# Designing a helical minibinder against threonylcarbamoyl-AMP synthase

This site on threonylcarbamoyl-AMP synthase from Pseudomonas putida posed a mixed chemical problem. Aromatic and aliphatic side chains lay among acidic residues and loop backbone, so a binder had to cover a greasy surface without stranding the polar groups around it.

Target sequence: MVSSWRVQQAAREIRAGAVIAYPTEAVWGLGCDPWNEDAVYRLLALKSRPVDKGLILVADNIRQFDFLFEDFPEDWIDRMGSTWPGPNTWLVPHQDLLPEWVTGQHDTVALRVSDHPQVRELCALVGPLISTSCNPGGRPAAKSRLRVEQYFHGDLDMVLGGALGGRKNPSVIRNLATGEIVRPG

Starting 90-residue minibinder: MSVREELREVFAFVRAGDYKKAYRAHKRLLKENVKSPELRQLLKAAQYEIALAYMQAASGDGTEEELREIQRLLAEYERKAEEVLAREEQ

Folding the sequences together gives this model.
């Protein structure tokens, strides 16, 4: 599948440390390079979100998370893979292999393989990407580009256009090690 | 361990291609008493390259050339960090 020029531009912006808005399955998201400390803190400031809460990583395919899975039991890999791509977020042990501005105070990190074509295309170009709802703290997640612009009024480095993916609800969140449903969706 | 000893441990892991151990050691180094802003800035840049190396090695998708370039950049960061340490110890 050929990447669009706009997605290629967004990928270049992310590599340069941009914080961008983009449509996802149910709502607009905010994203940036998880390894770029300045980008992540700018994203957190836009949301008024404390770093201790942690953030979600989205990817194009499960192999993009292989760096976290080296010592995992095979049934853990199979469990995640059976739900992806799709609306399932797994809390997995990060094994101290991610920065604290991604993991917050948690021993786990939230991972998801997106089924949104544009999100997948972007992640194929840049790797795992920070993804969180596109809203300031205490406000509803944006469901339109107009709402994104009303919320952030030029404070974003880029707004990547496109359509939401048609889902109404956020992903289910499950703990990988225990199997517990943390958020039913 | 001293900052110099920890720095050398990180880059010994880098040279050995043990990028996960390099990354974990580097995180410890950045959390320790690295008070020099110049040294801290260099080490943050190095951390980014170490993370890139271990993701590429884990995926199996990285080219030999890409990993060699990362190794070259990391060697440069090591040299600059040693120079900063030497100046600050005088």
């Amino acid at each position: 599948m050929v990447s669009s020029w706009r997605v290629q531009q967004a990928a270049r912006e992310i590599r340069a440390g941009a914080v961008i808005a983009y449509p996802t399955e149910a709502v607009w998201g905010l994203g940036c390079d998880p390894w770029n400390e300045d980008a992540v803190y700018r994203l957190l400031a836009l949301k008024s979100r404390p770093v201790d809460k942690g953030l979600i990583l989205v990817a194009d395919n499960i192999r993009q998370f292989d760096f976290l899975f080296e010592d995992f039991p095979e049934d853990w890999i199979d469990r995640m893979g059976s739900t992806w791509p799709g609306p399932n977020t797994w809390l997995v042990p990060h094994q101290d292999l991610l920065p604290e501005w991604v993991t917050g105070q948690h021993d786990t990190v939230a991972l998801r393989v997106s089924d949104h074509p544009q999100v997948r295309e972007l992640c194929a170009l840049v790797g795992p990407l920070i993804s969180t709802s596109c809203n300031p703290g205490g406000r509803p997640a944006a469901k339109s580009r107009l709402r994104v612009e009303q919320y952030f009024h030029g404070d974003l480095d880029m707004v990547l256009g496109g359509a939401l993916g048609g889902r109404k609800n956020p992903s289910v969140i499950r703990n990988l090690a225990t199997g517990e449903i943390v958020r039913p969706g | 361990m001293s900052v110099r000893e920890e720095l050398r441990e990180v880059f010994a892991f880098v040279r050995a291609g043990d990028y996960k151990k390099a990354y974990r050691a580097h995180k410890r180094l950045l959390k320790e008493n690295v008070k020099s802003p110049e040294l801290r800035q260099l080490l943050k840049a190095a951390q980014y390259e170490i993370a890139l190396a271990y993701m590429q090695a884990a995926s199996g998708d990285g080219t030999e050339e890409e990993l060699r370039e990362i190794q070259r950049l990391l060697a440069e960061y090591e040299r600059k960090a040693e120079e900063v340490l030497a100046r600050e110890e005088q």

Binder helices 2 and 3 lay across target W35, F67 and L97, near the target carboxylates of D33, E37, E70, D96 and E100. All structures and changes in binding were computed, and none was checked by experiment. Each mutant was made from, and compared with, the best design so far, the incumbent. Edits always refer to the binder.

## 1. Y54H

Binder Y54, on helix 3, rested against target W35 and F67 and hydrogen-bonded to the L97 backbone. The predicted binding outlook for Y54H was strongly positive, and the mutant became the incumbent. Histidine gave up that bond and the W35 contact, settling against target F67 and L97, while binder K20 traded its hold on target F67 for a salt bridge to D71. The smaller ring may have let the helices seat more comfortably.

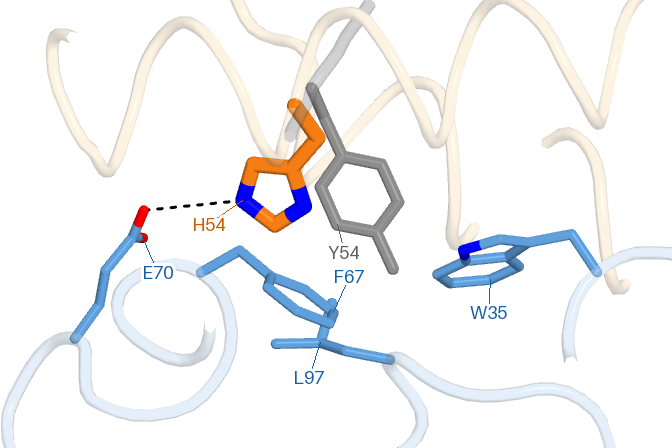
Y54H beside target W35, F67, E70 and L97, with the old side chain gray, the new one orange and target residues blue. Each close-up shows one of several predicted models, with close polar atoms joined by dashes; the discussion ignores those that don't recur across predictions.

## 2. Q56K, L67F, E88L

Binder Q56, on helix 3, and L67 and E88, on helix 4, had no lasting contact with the target. With Q56K, L67F and E88L included, the binder was expected to outbind the incumbent, and all three were kept. The new side chains also stayed off the target, and binder K31 lost its salt bridge to target E100, so the contacts did not explain the gain.

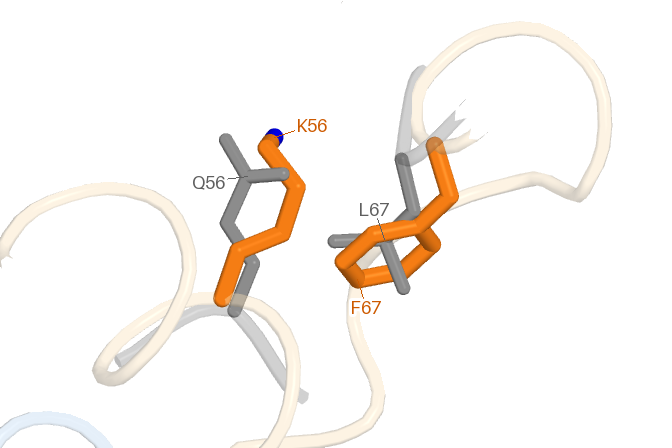
Q56K and L67F on the binder, with no target residue close enough to draw.

## 3. L52G, A58G, D61G

On binder helix 3, L52 grazed target W35 and A58 sat against target D66 and F67; binder loop residue D61 had no steady partner. The mutant bearing glycine at all three was predicted to stick less well than the incumbent and was dropped. G52 lost contact and G58 only brushed its neighbours. Thinner packing and a floppier helix probably outweighed new hydrogen bonds to the target backbone at L97 and R63.

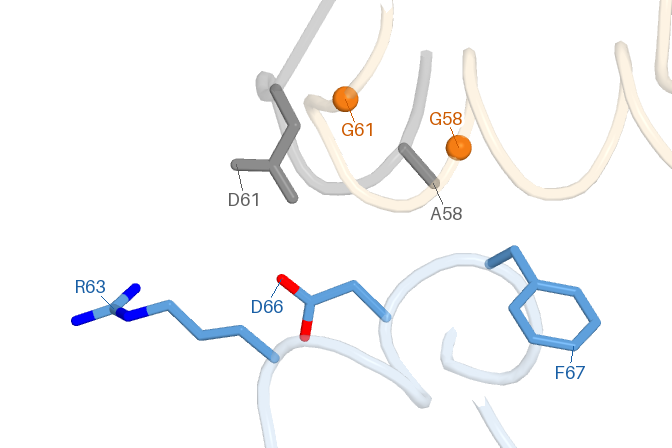
A58G and D61G with target R63, D66 and F67.

## 4. K44L

Binder K44, on helix 3, formed a salt bridge with target E37. The computed outlook for K44L was neutral, so the incumbent stayed. Leucine found target W101, while binder R40 took over E37 and binder K31 regained target E100. Those gains plausibly balanced the lost lysine.

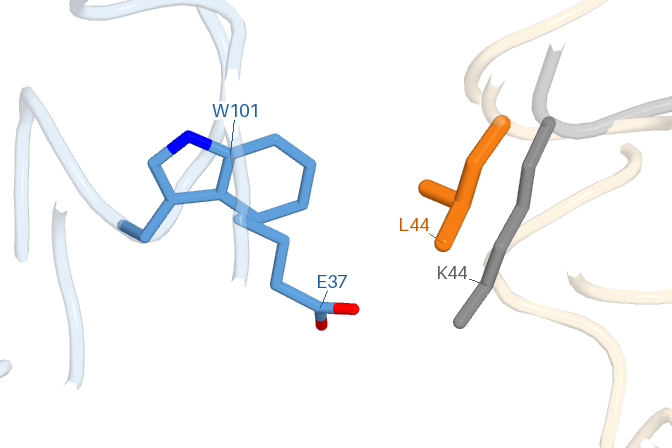
K44L with target E37 and W101.

## 5. K20Y, R24M, Y48Q

On binder helix 2, K20 paired with target E70, R24 hydrogen-bonded to the target Q95 backbone, and both leaned on target L97. Binder Y48, on helix 3, engaged target D33 and W35. With K20Y, R24M and Y48Q in place, binding was predicted to fall far below the incumbent's, and the mutant was discarded. It could not be placed reliably on the target. Losing several polar anchors together was a plausible cause, but no single edit could be blamed.

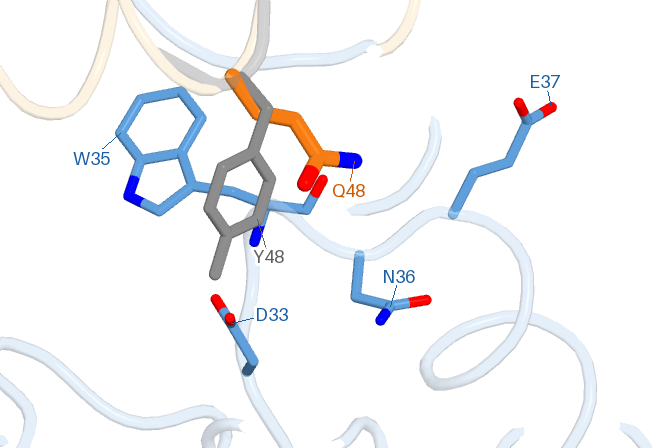
Y48Q, laid onto the earlier design's pose, with target D33, W35, N36 and E37.

## 6. K20Y, K44D, S59Y

Binder K20 and K44 paired with target E70 and E37, respectively, while binder S59 skimmed target R63 and D66. The mutant bearing K20Y, K44D and S59Y was modelled as sticking far worse and was set aside. Y20 reached target E70 and D71, and Y59 target R63 and Q64, but D44 found no partner. The pose shifted, pulling binder R24 off target Q95 and L97. Removing lysines and adding a carboxylate probably suited this acidic surface poorly.

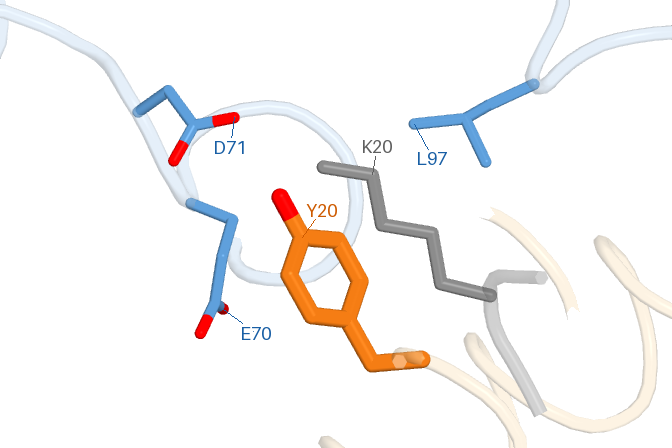
K20Y with target E70, D71 and L97.

## 7. Y23V

Binder Y23, on helix 2, lay against target W35 and L97. The predicted outlook for Y23V was strongly negative, and tyrosine stayed. Valine scarcely reached L97 and missed W35, and binder Y48 lost its hold on target D33. A short, branched side chain apparently could not fill the ring's space.

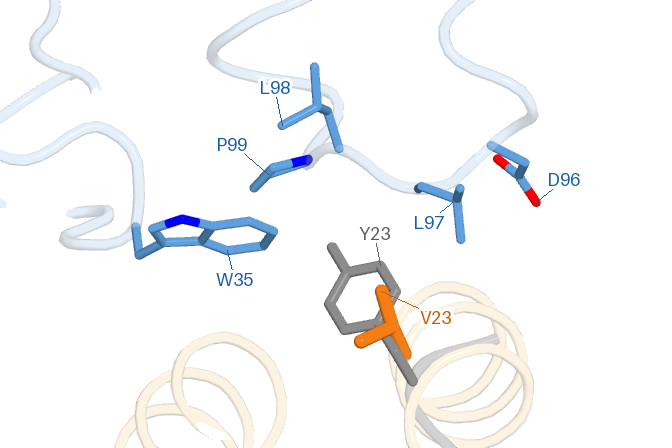
Y23V with target W35 and the D96 to P99 stretch.

## 8. A58K, S59Q, D61L

Binder A58 nestled against target D66 and F67, binder S59 brushed target R63 and D66, and binder D61 had no steady contact. With A58K, S59Q and D61L included, the binder was expected to underperform the incumbent badly, and none was kept. K58 gained a salt bridge to target E70 and Q59 a hydrogen bond to the target Q64 backbone, while L61 stayed free. However, binder H54 came off target L97, suggesting that the longer side chains disturbed the central packing.

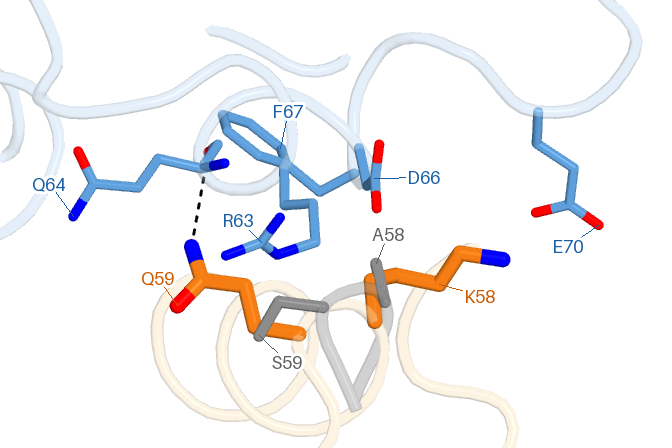
A58K and S59Q with target R63, Q64, D66, F67 and E70.

## 9. F13Y

Binder F13, on helix 1, made no persistent target contact. The binder bearing F13Y was predicted to stick about as well as the incumbent, which remained. Binder K31 paired with target E100, but Y13 stayed off the target, presumably leaving its hydroxyl little to contribute.

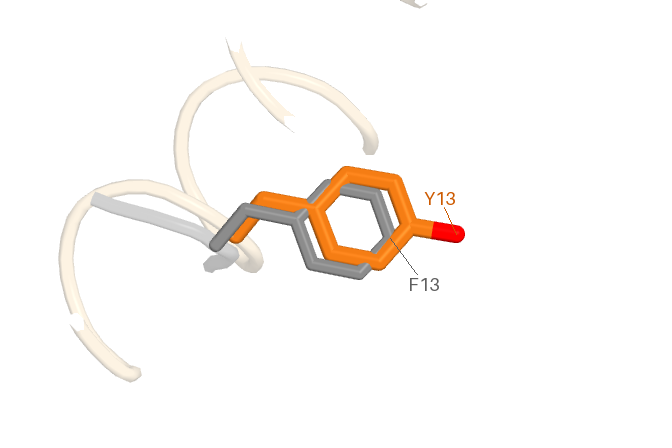
F13Y, with no target residue near enough to show.

## 10. R24K, Y48M, H54Y, M55R

Binder R24 held target Q95 and L97, and binder Y48 target D33 and W35. Binder H54 and M55 together covered target W35, F67, L97 and P128. The computed outlook for R24K, Y48M, H54Y and M55R was strongly negative, and the incumbent stood. No dependable binding geometry emerged. Reversing the earlier histidine edit and pushing a charge into the hydrophobic patch were both suspects, though their effects were not separated.

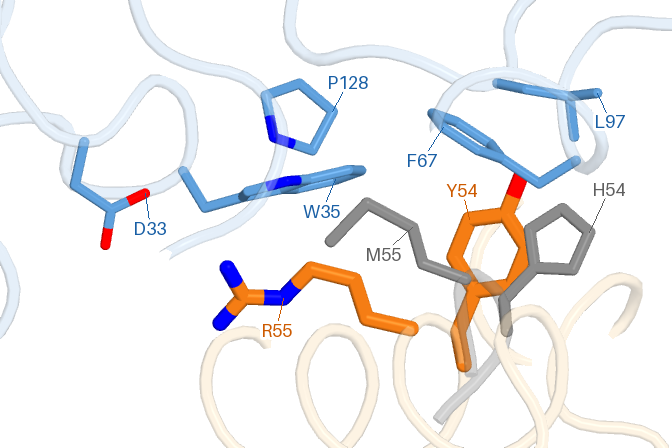
M55R and H54Y with target D33, W35, F67, L97 and P128.

## 11. Y48M

Binder Y48 lay against target W35 and D33 and hydrogen-bonded to the latter. With Y48M alone, the binder was predicted to underperform the incumbent, so tyrosine was retained. Methionine kept W35 and reached target N36 but lost D33. Tyrosine's advantage probably lay in combining a ring for packing with a hydroxyl for the carboxylate.

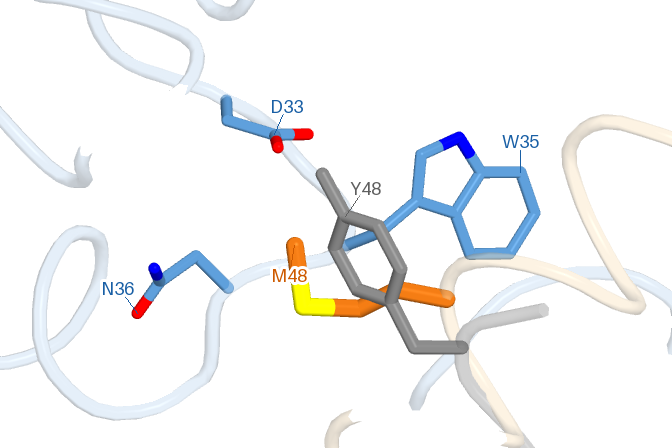
Y48M with target D33, W35 and N36.

## 12. Y23F, K27H, A51S

Binder Y23 touched target W35 and L97, and binder A51 also met W35. On helix 2, binder K27 paired with target D96 and hydrogen-bonded to the L98 backbone. The mutant bearing Y23F, K27H and A51S was predicted to stick far worse and was rejected. F23 and S51 preserved their contacts, whereas H27 merely rested on target P99. Losing the lysine's polar bonds seemed the likeliest cause, though a serine hydroxyl against W35 may also have hurt.

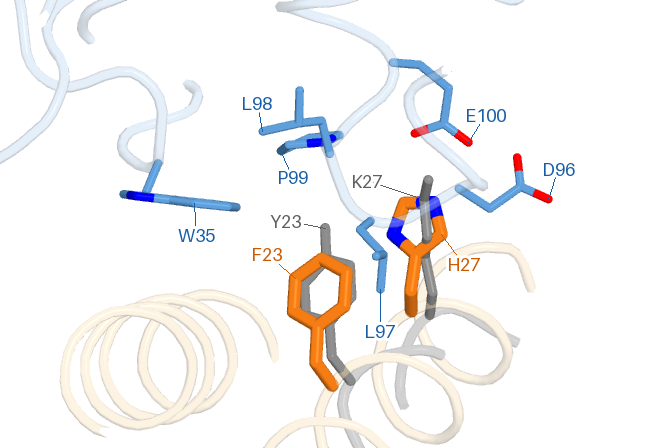
Y23F and K27H with target W35 and D96 through E100.

## 13. Y23F, K27R, A58M

Binder Y23 covered target W35 and L97, binder K27 held target D96 and L98, and binder A58 abutted target D66 and F67. With Y23F, K27R and A58M included, modelled binding fell far short of the incumbent's, and the edits were dropped. Yet F23 spread along the loop, R27 kept lysine's bonds and added target T103, and M58 met target F67 and E70. The contacts offered no clear explanation, although binder M55 leaving target P128 hinted at crowding.

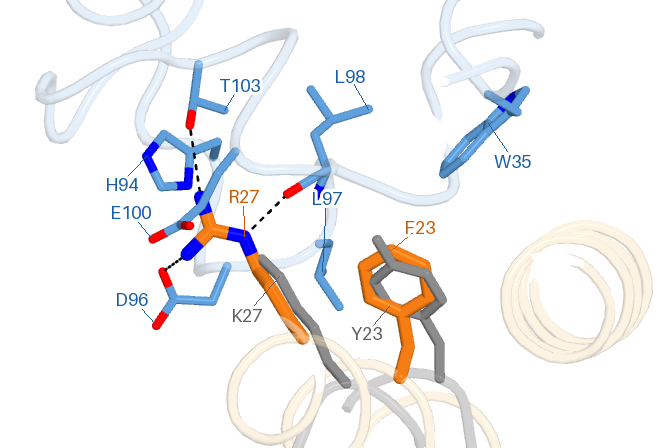
K27R and Y23F with target W35, H94, D96, L97, L98, E100 and T103.

## 14. V14A, Y23F, H26N, K44L

Binder V14, on helix 1, and H26, on helix 2, had no steady target partners; binder Y23 touched target W35 and L97, and binder K44 paired with target E37. The predicted outlook for V14A, Y23F, H26N and K44L was positive, and this mutant became the incumbent. F23 added target L98 and L44 met target W101, while binder R40 and K31 paired with target E37 and E100. A14 and N26 stayed off the target. Broader hydrophobic coverage may have helped, but K44L alone had been neutral, so the credit belonged to the combination.

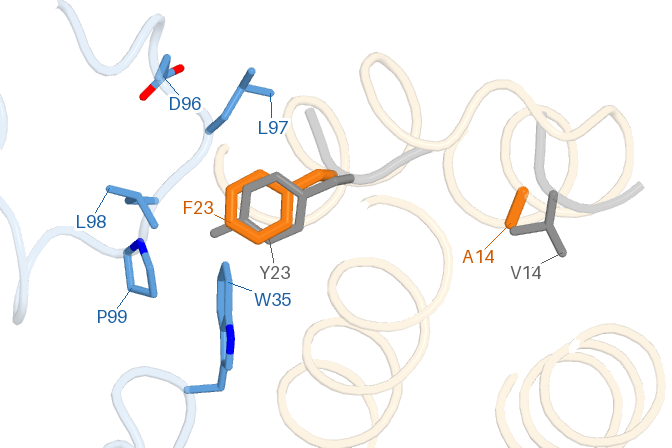
Y23F and V14A with target W35 and D96 through P99.

## 15. F23D

Binder F23 now sat among target W35, L97 and L98. The binder bearing F23D was expected to stick far worse than the incumbent, and phenylalanine stayed. The mutant had no trustworthy docked arrangement. Aspartate removed the ring and would have brought a charge against hydrophobic residues near target D96, both probably costly.

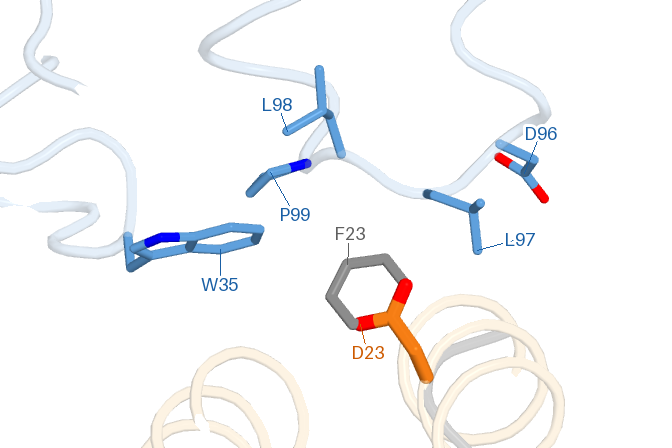
F23D, laid onto the earlier design's pose, with target W35 and D96 through P99.

## 16. F23Y, K31R, R40H, A51G

Binder F23 covered target W35, L97 and L98, binder K31 and R40 paired with target E100 and E37, and binder A51 touched W35. The computed outlook for F23Y, K31R, R40H and A51G was negative, and none was carried forward. Y23 kept the ring's contacts and R31 bridged target D96 and E100, but H40 lost E37, G51 hardly reached W35, and binder L44 left target W101. These losses probably outweighed the new salt bridge.

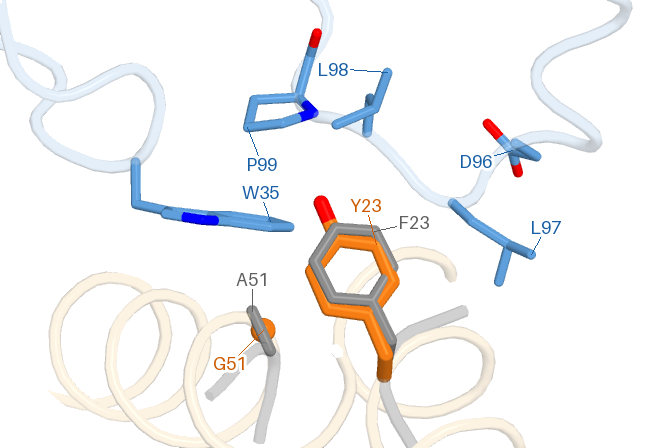
F23Y and A51G with target W35 and D96 through P99.

## 17. S2T, N33K, A86G

Binder S2 and N33, in loops, and A86, on helix 4, lacked stable target contacts. With S2T, N33K and A86G included, binding was predicted to track the incumbent closely, and the incumbent was kept. The replacements also stayed clear of the target, which probably explained the indifference.

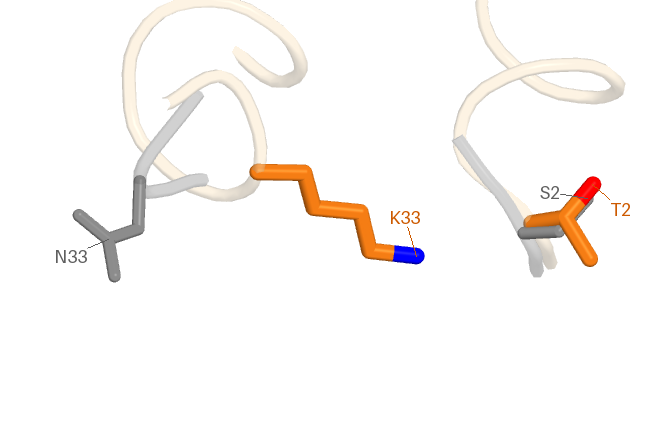
S2T and N33K, with no target residue close enough to draw.

## The final design and what the target favors

Mutant 14 was the best design overall, with predicted binding far better than the start and a confidently modelled interface. It carried V14A, Y23F, H26N, K44L, Y54H, Q56K, L67F and E88L.

Final sequence: MSVREELREVFAFARAGDYKKAFRANKRLLKENVKSPELRQLLLAAQYEIALAHMKAASGDGTEEEFREIQRLLAEYERKAEEVLARLEQ

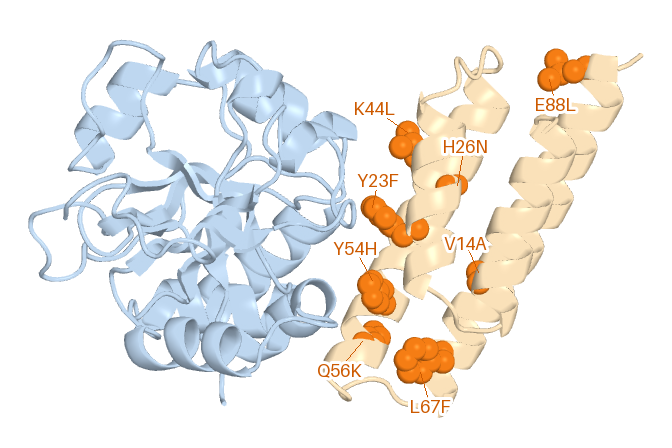
The final complex, with the target pale blue, the binder pale orange and side chains that differ from the start as orange spheres.

The predictions favored a snug cover over target W35, F67 and L97. On the binder, that meant an aromatic ring at 23, histidine rather than tyrosine at 54, and tyrosine at 48 to reach target D33. Binder M55 and the small alanines at 51 and 58 completed the cover, although these were only ever changed alongside other edits.

Around that centre, the predictions favored basic side chains. Binder K20 paired with target E70 and D71, K27 with target D96, K31 with target E100 and R40 with target E37, while binder R24 and K27 held the target's loop backbone. Leucine at 44 fitted against target W101 when R40 took over E37.

The models disfavored a short or acidic residue at binder 23, along with combinations that stripped basic anchors, put glycines in helix 3, charged position 55 or enlarged position 58. Extra contacts at the rim did not by themselves improve predicted binding.